The surface this nanobody covers on ribonuclease VapC, from Gammaproteobacteria, is mostly helical, with exposed hydrophobic side chains alongside several acidic ones. All structures and binding outcomes described here come from computational prediction, and none has been measured.

Target sequence: MILLDTHAWVRWLHPEISGKLPERLRSWLEAVDEPLAVSVISALEVAQLVKKGTLTLPLSLPDWFDAALTESAIECLALTPGLLHASTLLPDIHKDPADRIIIATAQARNARLVTVDETIQTYPDLRTVWSL

Starting nanobody: EVQLVESGGGQVETGGSLRLSCQASGSIASLLLVAWFRQRPGKEREFVATIFNRRGRTTYGSSVKGRFTISRDNAKSTVYLQMNSLKPEDTAVYYCYAMSRSGSSWGQGTQVTVSS

Co-folded model of the target and the binder:
Amino acid sequence: MILLDTHAWVRWLHPEISGKLPERLRSWLEAVDEPLAVSVISALEVAQLVKKGTLTLPLSLPDWFDAALTESAIECLALTPGLLHASTLLPDIHKDPADRIIIATAQARNARLVTVDETIQTYPDLRTVWSL
Amino acid sequence: EVQLVESGGGQVETGGSLRLSCQASGSIASLLLVAWFRQRPGKEREFVATIFNRRGRTTYGSSVKGRFTISRDNAKSTVYLQMNSLKPEDTAVYYCYAMSRSGSSWGQGTQVTVSS
């Protein structure tokens, strides 16, 4: 399973807004035969960015989520109390609750996490993808 | 990148009808969605209608719902906007928009003018 962080997800779909992914990474994502996923917490982060005006999308959020998940064949992973608990037990390397939930999700699912964040890349027991 | 070309704009009287076309340079079956937006004089671009690729689901702006119908012809790589019961407030430049997994594209626009 390939898990996208929020930033990689938005940049892949909207390079014109958020900047392109590195070309080798984009090509790899198009060719990978594993399931692609995001955490539902990434949907919350997108909604918050749109509310703040930091991210402007041409579609309404419901239509954008349909495009970015169902139409893109990207699975949206639900949260559980056990997963949320695991996120609080992570080493105090990164403090953002949403990023900690995404890290815990990648560990629990044996997923590779696509992230540019060098701090997240330092977590033990976490496989990350960015520099290919 | 997908190129989009709109056509079918023009002048029509209040209560009249027009059909806009948006032709894509590639297959529309490979897109996530195609949508229509419009920009009225002195206003920001606003949403008109969307057609989603996989399930053919459609959505409409509140000001056009029941009067406008979005549809597609995959064989012609074309998306249509049927505009019925046109009003002077529908006067705008109409833009085609497409979203794919690798980005999005806008057409150049087509003028629709609805006279009183």

Numbering runs sequentially along each chain, without an antibody scheme. Each round mutates the parent sequence, meaning the best binder design so far.

Problem: In CDR2, F52 lies against target D63, D66, A67 and E71, and the backbone of binder N53 hydrogen-bonds to that glutamate. What does F52M/N53I do?

Solution: Predicted binding is improved, and both mutations are kept. The two positions retain their partners, while binder L33 gains target A67 and binder R55 reaches target T70 and E71. Flexible methionine may let the loop settle better, though either mutation could be responsible.

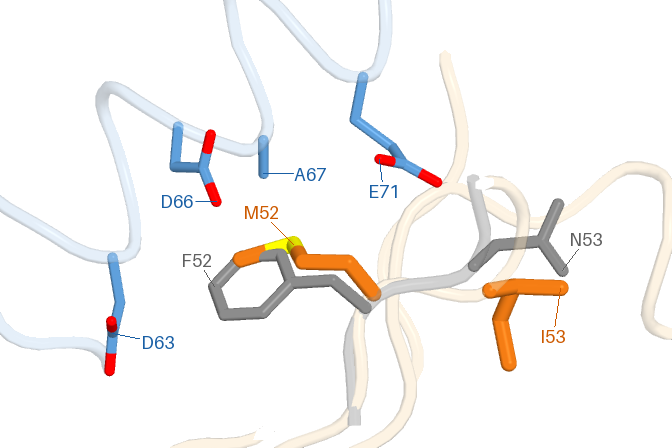
F52M/N53I beside target D63, D66, A67 and E71, with old side chains gray, new ones orange and target residues blue. Here and below, any dashes link polar atoms that lie close in one sampled model; some don't hold up in repeat predictions, and the text doesn't count them.

Problem: In CDR3, M99 contacts target L13, H14, W64 and A67, and binder R101 holds target W12. Binder T50 and S102 only graze the surface. How does T50R/M99H/R101F/S102Q fare?

Solution: It is a far poorer predicted binder and is discarded. No reliable complex emerges. Polar histidine may suit the largely hydrophobic site of M99 badly, but that change is not isolated.

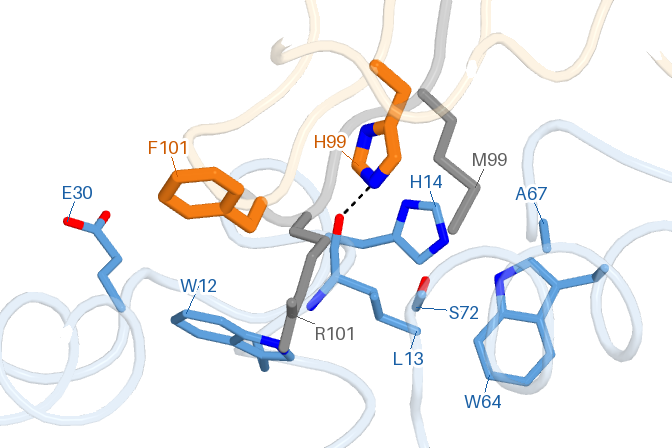
M99H/R101F near target W12, L13, H14, W64 and A67.

Problem: In CDR3, S102 skims target W12, L13, P15 and E30, while binder S104 hydrogen-bonds to target E16. What follows from S102G/S104D?

Solution: Predicted binding is essentially unchanged, so the parent sequence stays. D104 hydrogen-bonds to target H14 but brings a negative charge close to target E16. That repulsion may cancel any benefit from the new bond or the glycine.

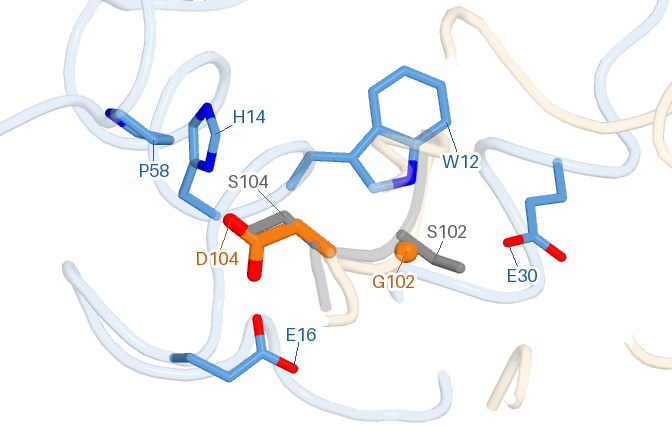
S102G/S104D near target W12, H14 and E16.

Problem: Binder A29, in CDR1, has no steady contact, and R54 hydrogen-bonds to the backbone of target T70 and E71. Binder R101 leans on target W12 and bonds to it through its own backbone, while S102 brushes it. What comes of A29L/R54K/R101L/S102G?

Solution: This is a better predicted binder and becomes the parent sequence. L101 nestles against target W12, L13 and S72, and binder G102 forms a backbone-to-backbone hydrogen bond with that tryptophan. Binder K54 keeps contact with target E71, while L29 still has no partner. A hydrophobic side chain followed by flexible glycine plausibly fits this patch, although the mutations cannot be credited separately.

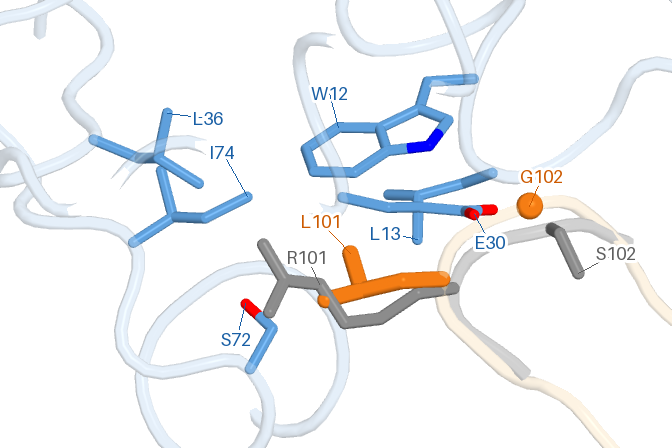
R101L/S102G near target W12, L13 and S72.

Problem: Binder M52 touches target D63, D66, A67 and E71, and binder L101 touches target W12, L13 and S72. What happens when M52F/L101R restores the starting residues?

Solution: Predicted binding is reduced, and the pair is dropped. F52 keeps the same partners, but R101 lacks the contact with target L13. Binder L33 also loses target A67, and binder I53 its bond to target E71. The larger side chains may seat the loops less well.

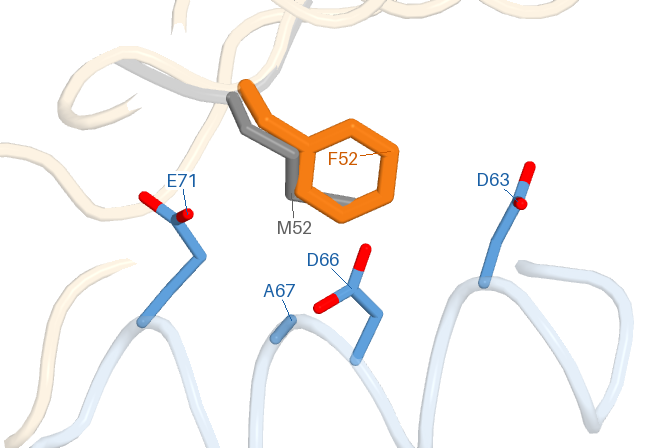
M52F beside target D63, D66, A67 and E71.

Problem: In CDR3, S100 lightly touches target L13, and binder S104 hydrogen-bonds to target E16. What is the effect of S100K/S104T?

Solution: The result is a predicted gain, and both mutations are carried forward. T104 keeps the hydrogen bond and now also rests against the glutamate, perhaps through its extra methyl group. K100 makes little contact, though its positive charge might suit the acidic surface.

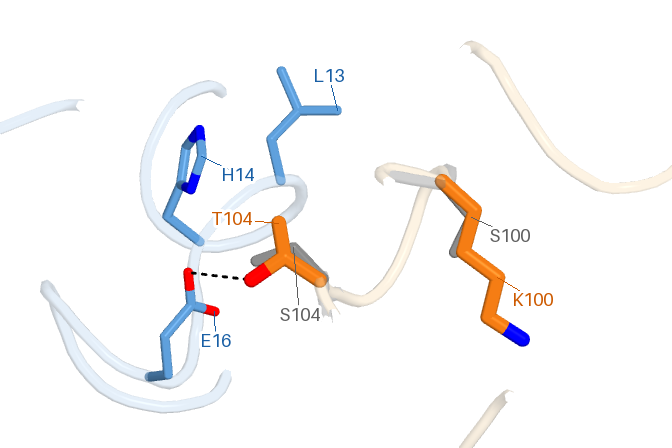
S100K/S104T near target L13, H14 and E16.

Problem: Binder R55 forms salt bridges with target D66 and E71. Binder M52 and K54 also touch that glutamate, and L101 covers target W12, L13 and S72. How does M52F/K54R/R55T/L101R compare?

Solution: It is far inferior by the score and is set aside. T55 hydrogen-bonds to target E71 without the salt bridges, R101 misses target L13, and binder L32 and L33 lose target A67. The M52F/L101R pair, already unfavorable, probably contributes.

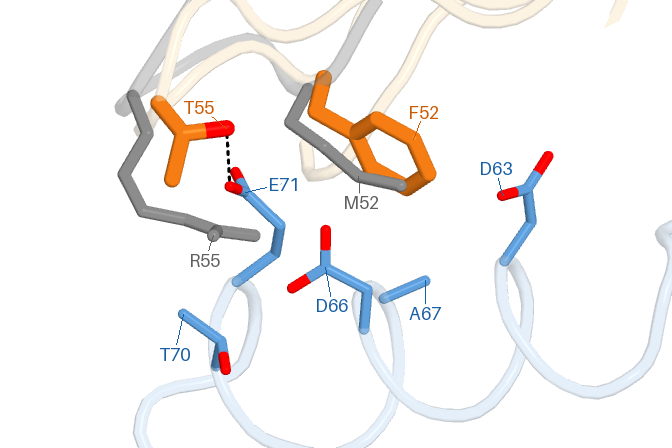
M52F/R55T near target D63, D66, A67, T70 and E71.

Problem: In CDR1, L32 sits against target A67, E71 and S72, while binder L101 meets target W12, L13 and S72. What does shortening both through L32V/L101V do?

Solution: Predicted binding is greatly reduced, so both leucines stay. V32 keeps its partners, but V101 no longer reaches target L13, and binder L33 loses target L59 and A67. Valine may be too short to maintain the hydrophobic packing.

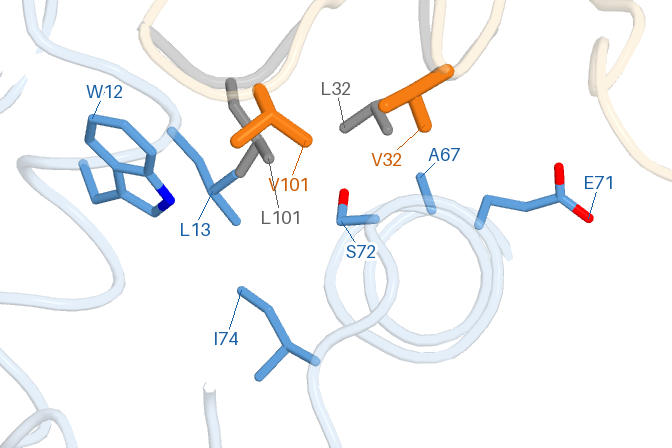
L32V/L101V near target W12, L13, A67, E71 and S72.

Problem: Binder L32, L33 and M52 all contact target A67, among other residues, and the I53 backbone bonds to target E71. What results from L32I/L33I/M52I/I53R?

Solution: A large predicted loss leaves the parent sequence in place. The binder cannot be positioned with confidence, so contacts offer no explanation. Isoleucine branches close to the backbone and may fit these sites poorly despite being hydrophobic.

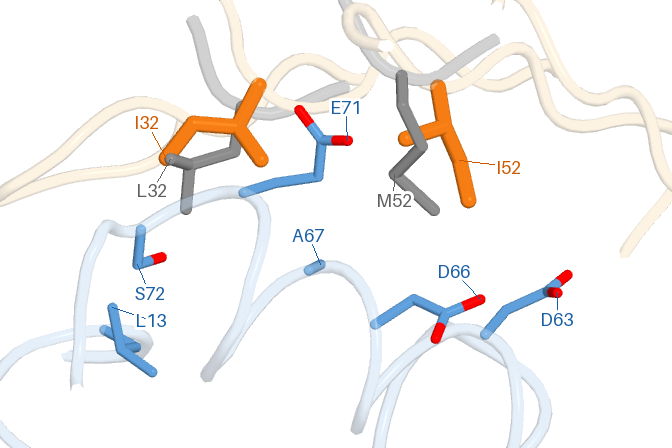
L32I/M52I near target D63, D66, A67, E71 and S72.

Problem: Binder L33 spans target L59 and A67, binder L32 and L101 share target S72, and binder R55 pairs with target D66 and E71. How does L32I/L33A/R55K/L101R perform?

Solution: It is a much poorer predicted binder and is not kept. I32 retains its contacts, but A33 has no steady partner, K55 bridges only to target D66, and R101 merely grazes the surface. Losing the packing of leucines 33 and 101 is a likely cause.

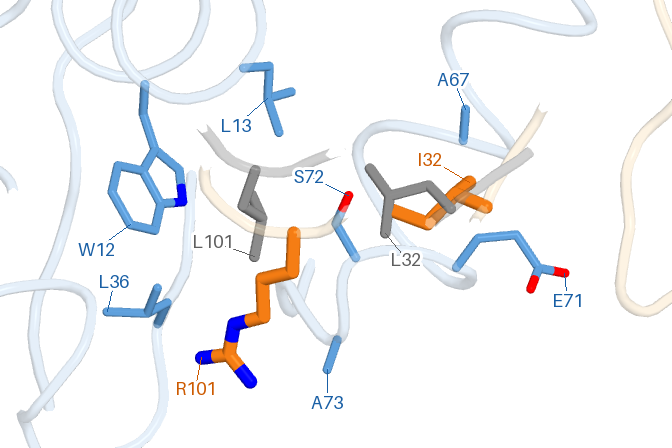
L32I/L101R near target W12, L13, A67, E71 and S72.

Problem: Binder I53 and G102 use their backbones to hydrogen-bond to target E71 and W12, respectively. Does the reversion I53N/G102S matter?

Solution: Predicted binding is reduced, and the parent sequence stands. Both hydrogen bonds disappear, leaving only faint contacts. These residues probably help set the loop shapes that bring backbone atoms within bonding distance.

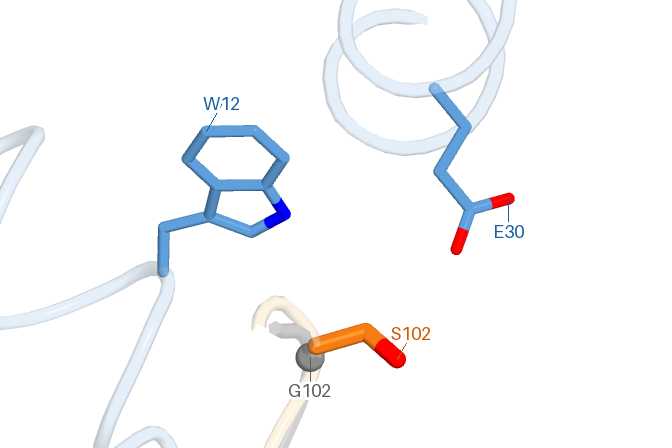
G102S near target W12 and E30.

Problem: Binder R55 bridges to target D66 and E71, and binder T59 hydrogen-bonds to target D63. In CDR3, K100 and G103 make only glancing contact. What does R55Y/T59R/K100T/G103Y bring?

Solution: The variant is far inferior by the score and is dropped. No dependable binding arrangement is found. Bulky replacements for small T59 and G103 could crowd the interface, but this is conjecture.

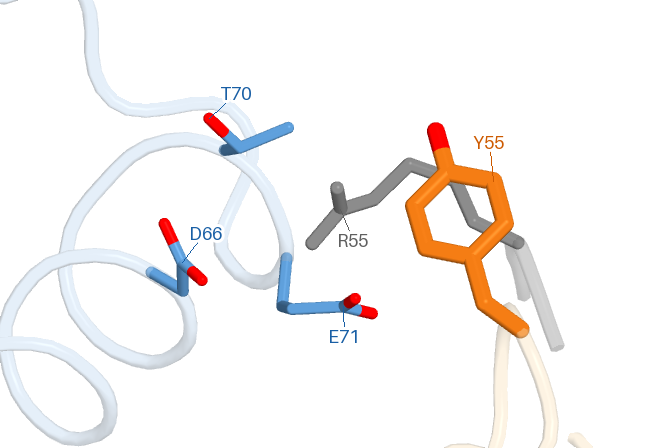
R55Y beside target D66, T70 and E71.

Problem: Binder Y97 lies on target loop residues P58 and L59, binder T104 bonds to target E16, and binder I53 and R55 engage target E71. What follows from I53N/R55G/Y97S/T104Y?

Solution: Predicted binding is sharply reduced, and nothing is carried forward. The complex is too uncertain to read contacts from. Serine probably cannot cover the loop as tyrosine does, and tyrosine may be too large for position 104.

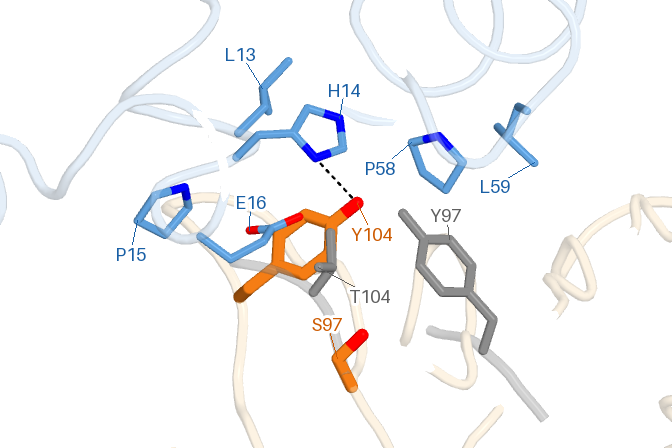
Y97S/T104Y near target H14, E16, P58 and L59.

Problem: Binder L101 contacts target W12, L13 and S72, while binder T104 both touches and hydrogen-bonds to target E16. How does L101V/T104D fare?

Solution: It is a poorer predicted binder, so the parent sequence remains. V101 keeps only target W12, and D104 trades the hydrogen bond for a like charge beside target E16. Thinner packing and repulsion may both contribute.

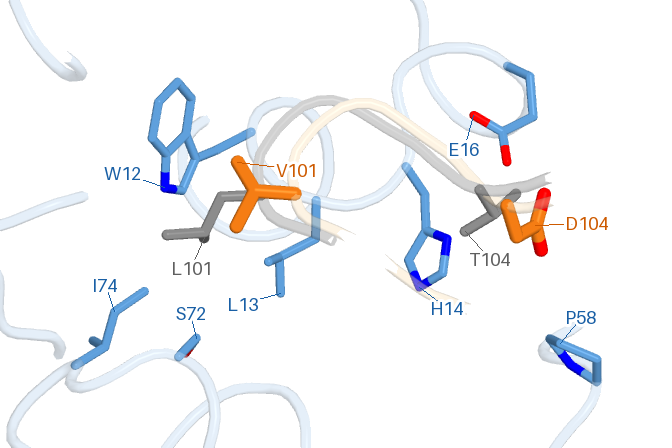
L101V/T104D near target W12, L13, E16 and S72.

Problem: Besides its salt bridges to target D66 and E71, binder R55 rests on target T70. Binder K100 just reaches target L13. What is the effect of R55S/K100R?

Solution: Predicted binding is about the same, and the parent sequence is retained. S55 hydrogen-bonds to target E71 through both backbone and side chain, while R100 stays peripheral. The salt bridges therefore seem dispensable, which suggests that other mutations account for much of the earlier losses involving position 55.

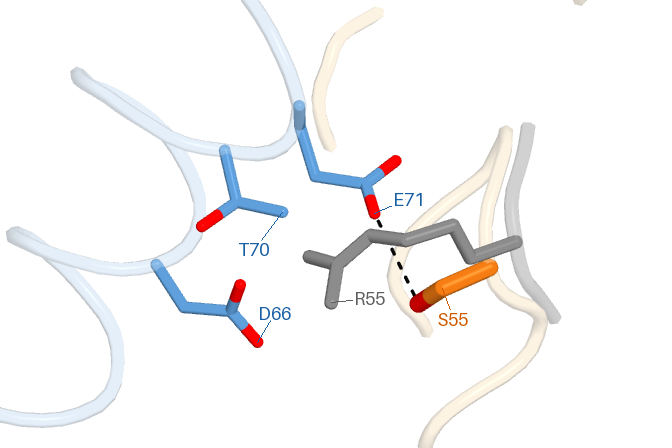
R55S beside target D66, T70 and E71.

Problem: In CDR1, L32 touches target A67, E71 and S72, and its neighbor L33 touches target L59 and A67. What comes of L32I/L33F?

Solution: The outcome is a predicted loss, and the leucines stay. Both new residues keep the same partners, but binder F37 and Y97 lose target L59 as binder F47 and T50 gain it. Binder M99 also loses target W64. The larger ring may disturb the surrounding packing.

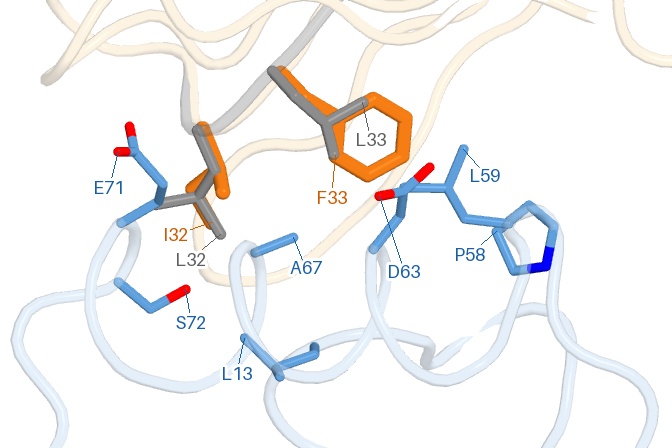
L32I/L33F near target L59, A67, E71 and S72.

Problem: Binder A35 skims target L59, and binder R55 pairs with target D66 and E71. In CDR3, G102 bonds to the backbone of target W12, with G103 making light contact nearby. What does A35V/R55K/G102R/G103N do?

Solution: It gives a far poorer predicted binder and is discarded. The nanobody shifts, with V35 meeting target P58, R102 lying against target W12, L36 and S72, and N103 reaching target E30. Binder K55 bridges only to target D66, and both L32 and L33 lose target A67. The added contacts apparently fail to compensate for displacing CDR1.

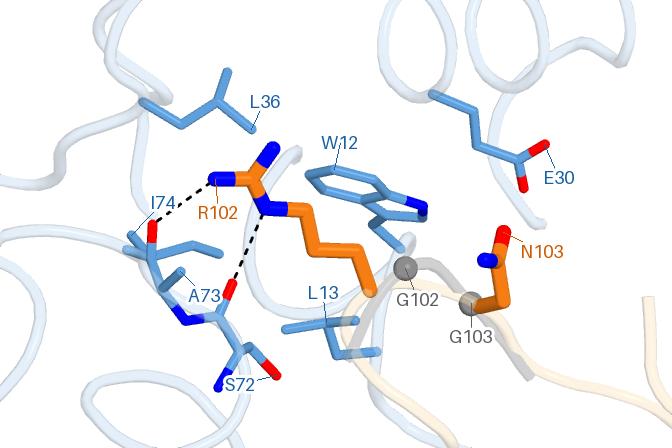
G102R/G103N near target W12, E30, L36 and S72, with the old binder laid onto the new pose.

The best design is the one from round six, carrying A29L/F52M/N53I/R54K/S100K/R101L/S102G/S104T. It is a far better predicted binder than the starting nanobody, and its interface is modelled with confidence.

Final sequence: EVQLVESGGGQVETGGSLRLSCQASGSILSLLLVAWFRQRPGKEREFVATIMIKRGRTTYGSSVKGRFTISRDNAKSTVYLQMNSLKPEDTAVYYCYAMKLGGTSWGQGTQVTVSS

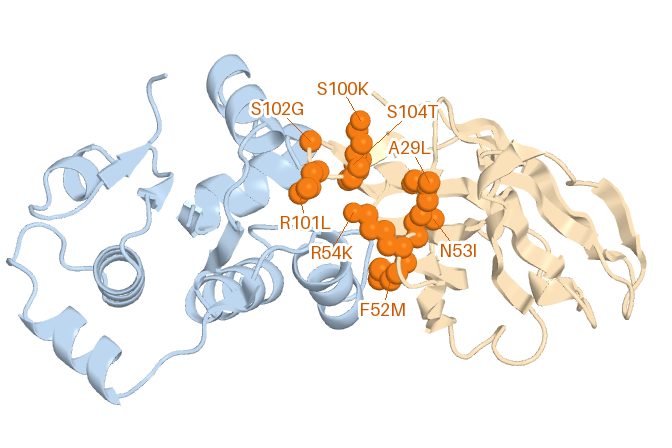
The whole final complex, with the target pale blue, the binder pale orange and side chains that differ from the start as orange spheres.

The predictions favor a center of leucine and methionine: binder L32, L33, M52 and M99 around target A67, and binder L101 against target W12, L13 and S72. Aromatic binder residues F37, Y97 and W106 cover the target's P58 and L59 loop. Glycine at binder position 102 appears to permit a backbone bond to target W12, and a small, neutral hydroxyl side chain at 104 suits target E16. Along the acidic helix, the backbone of binder residues 53 to 55 bonds to target E71, while binder R57 and T59 engage target D66 and D63, respectively. Position 55 seems not to need a positive charge.

Because mutations come in groups, the cautions are inferences. The predictions disfavor shortening or reshaping leucines 32, 33 and 101, restoring F52 together with R101, and putting bulky residues at 102 to 104. Aspartate at 104 appears in no improved design, and extra contacts seem unhelpful when they displace the hydrophobic center.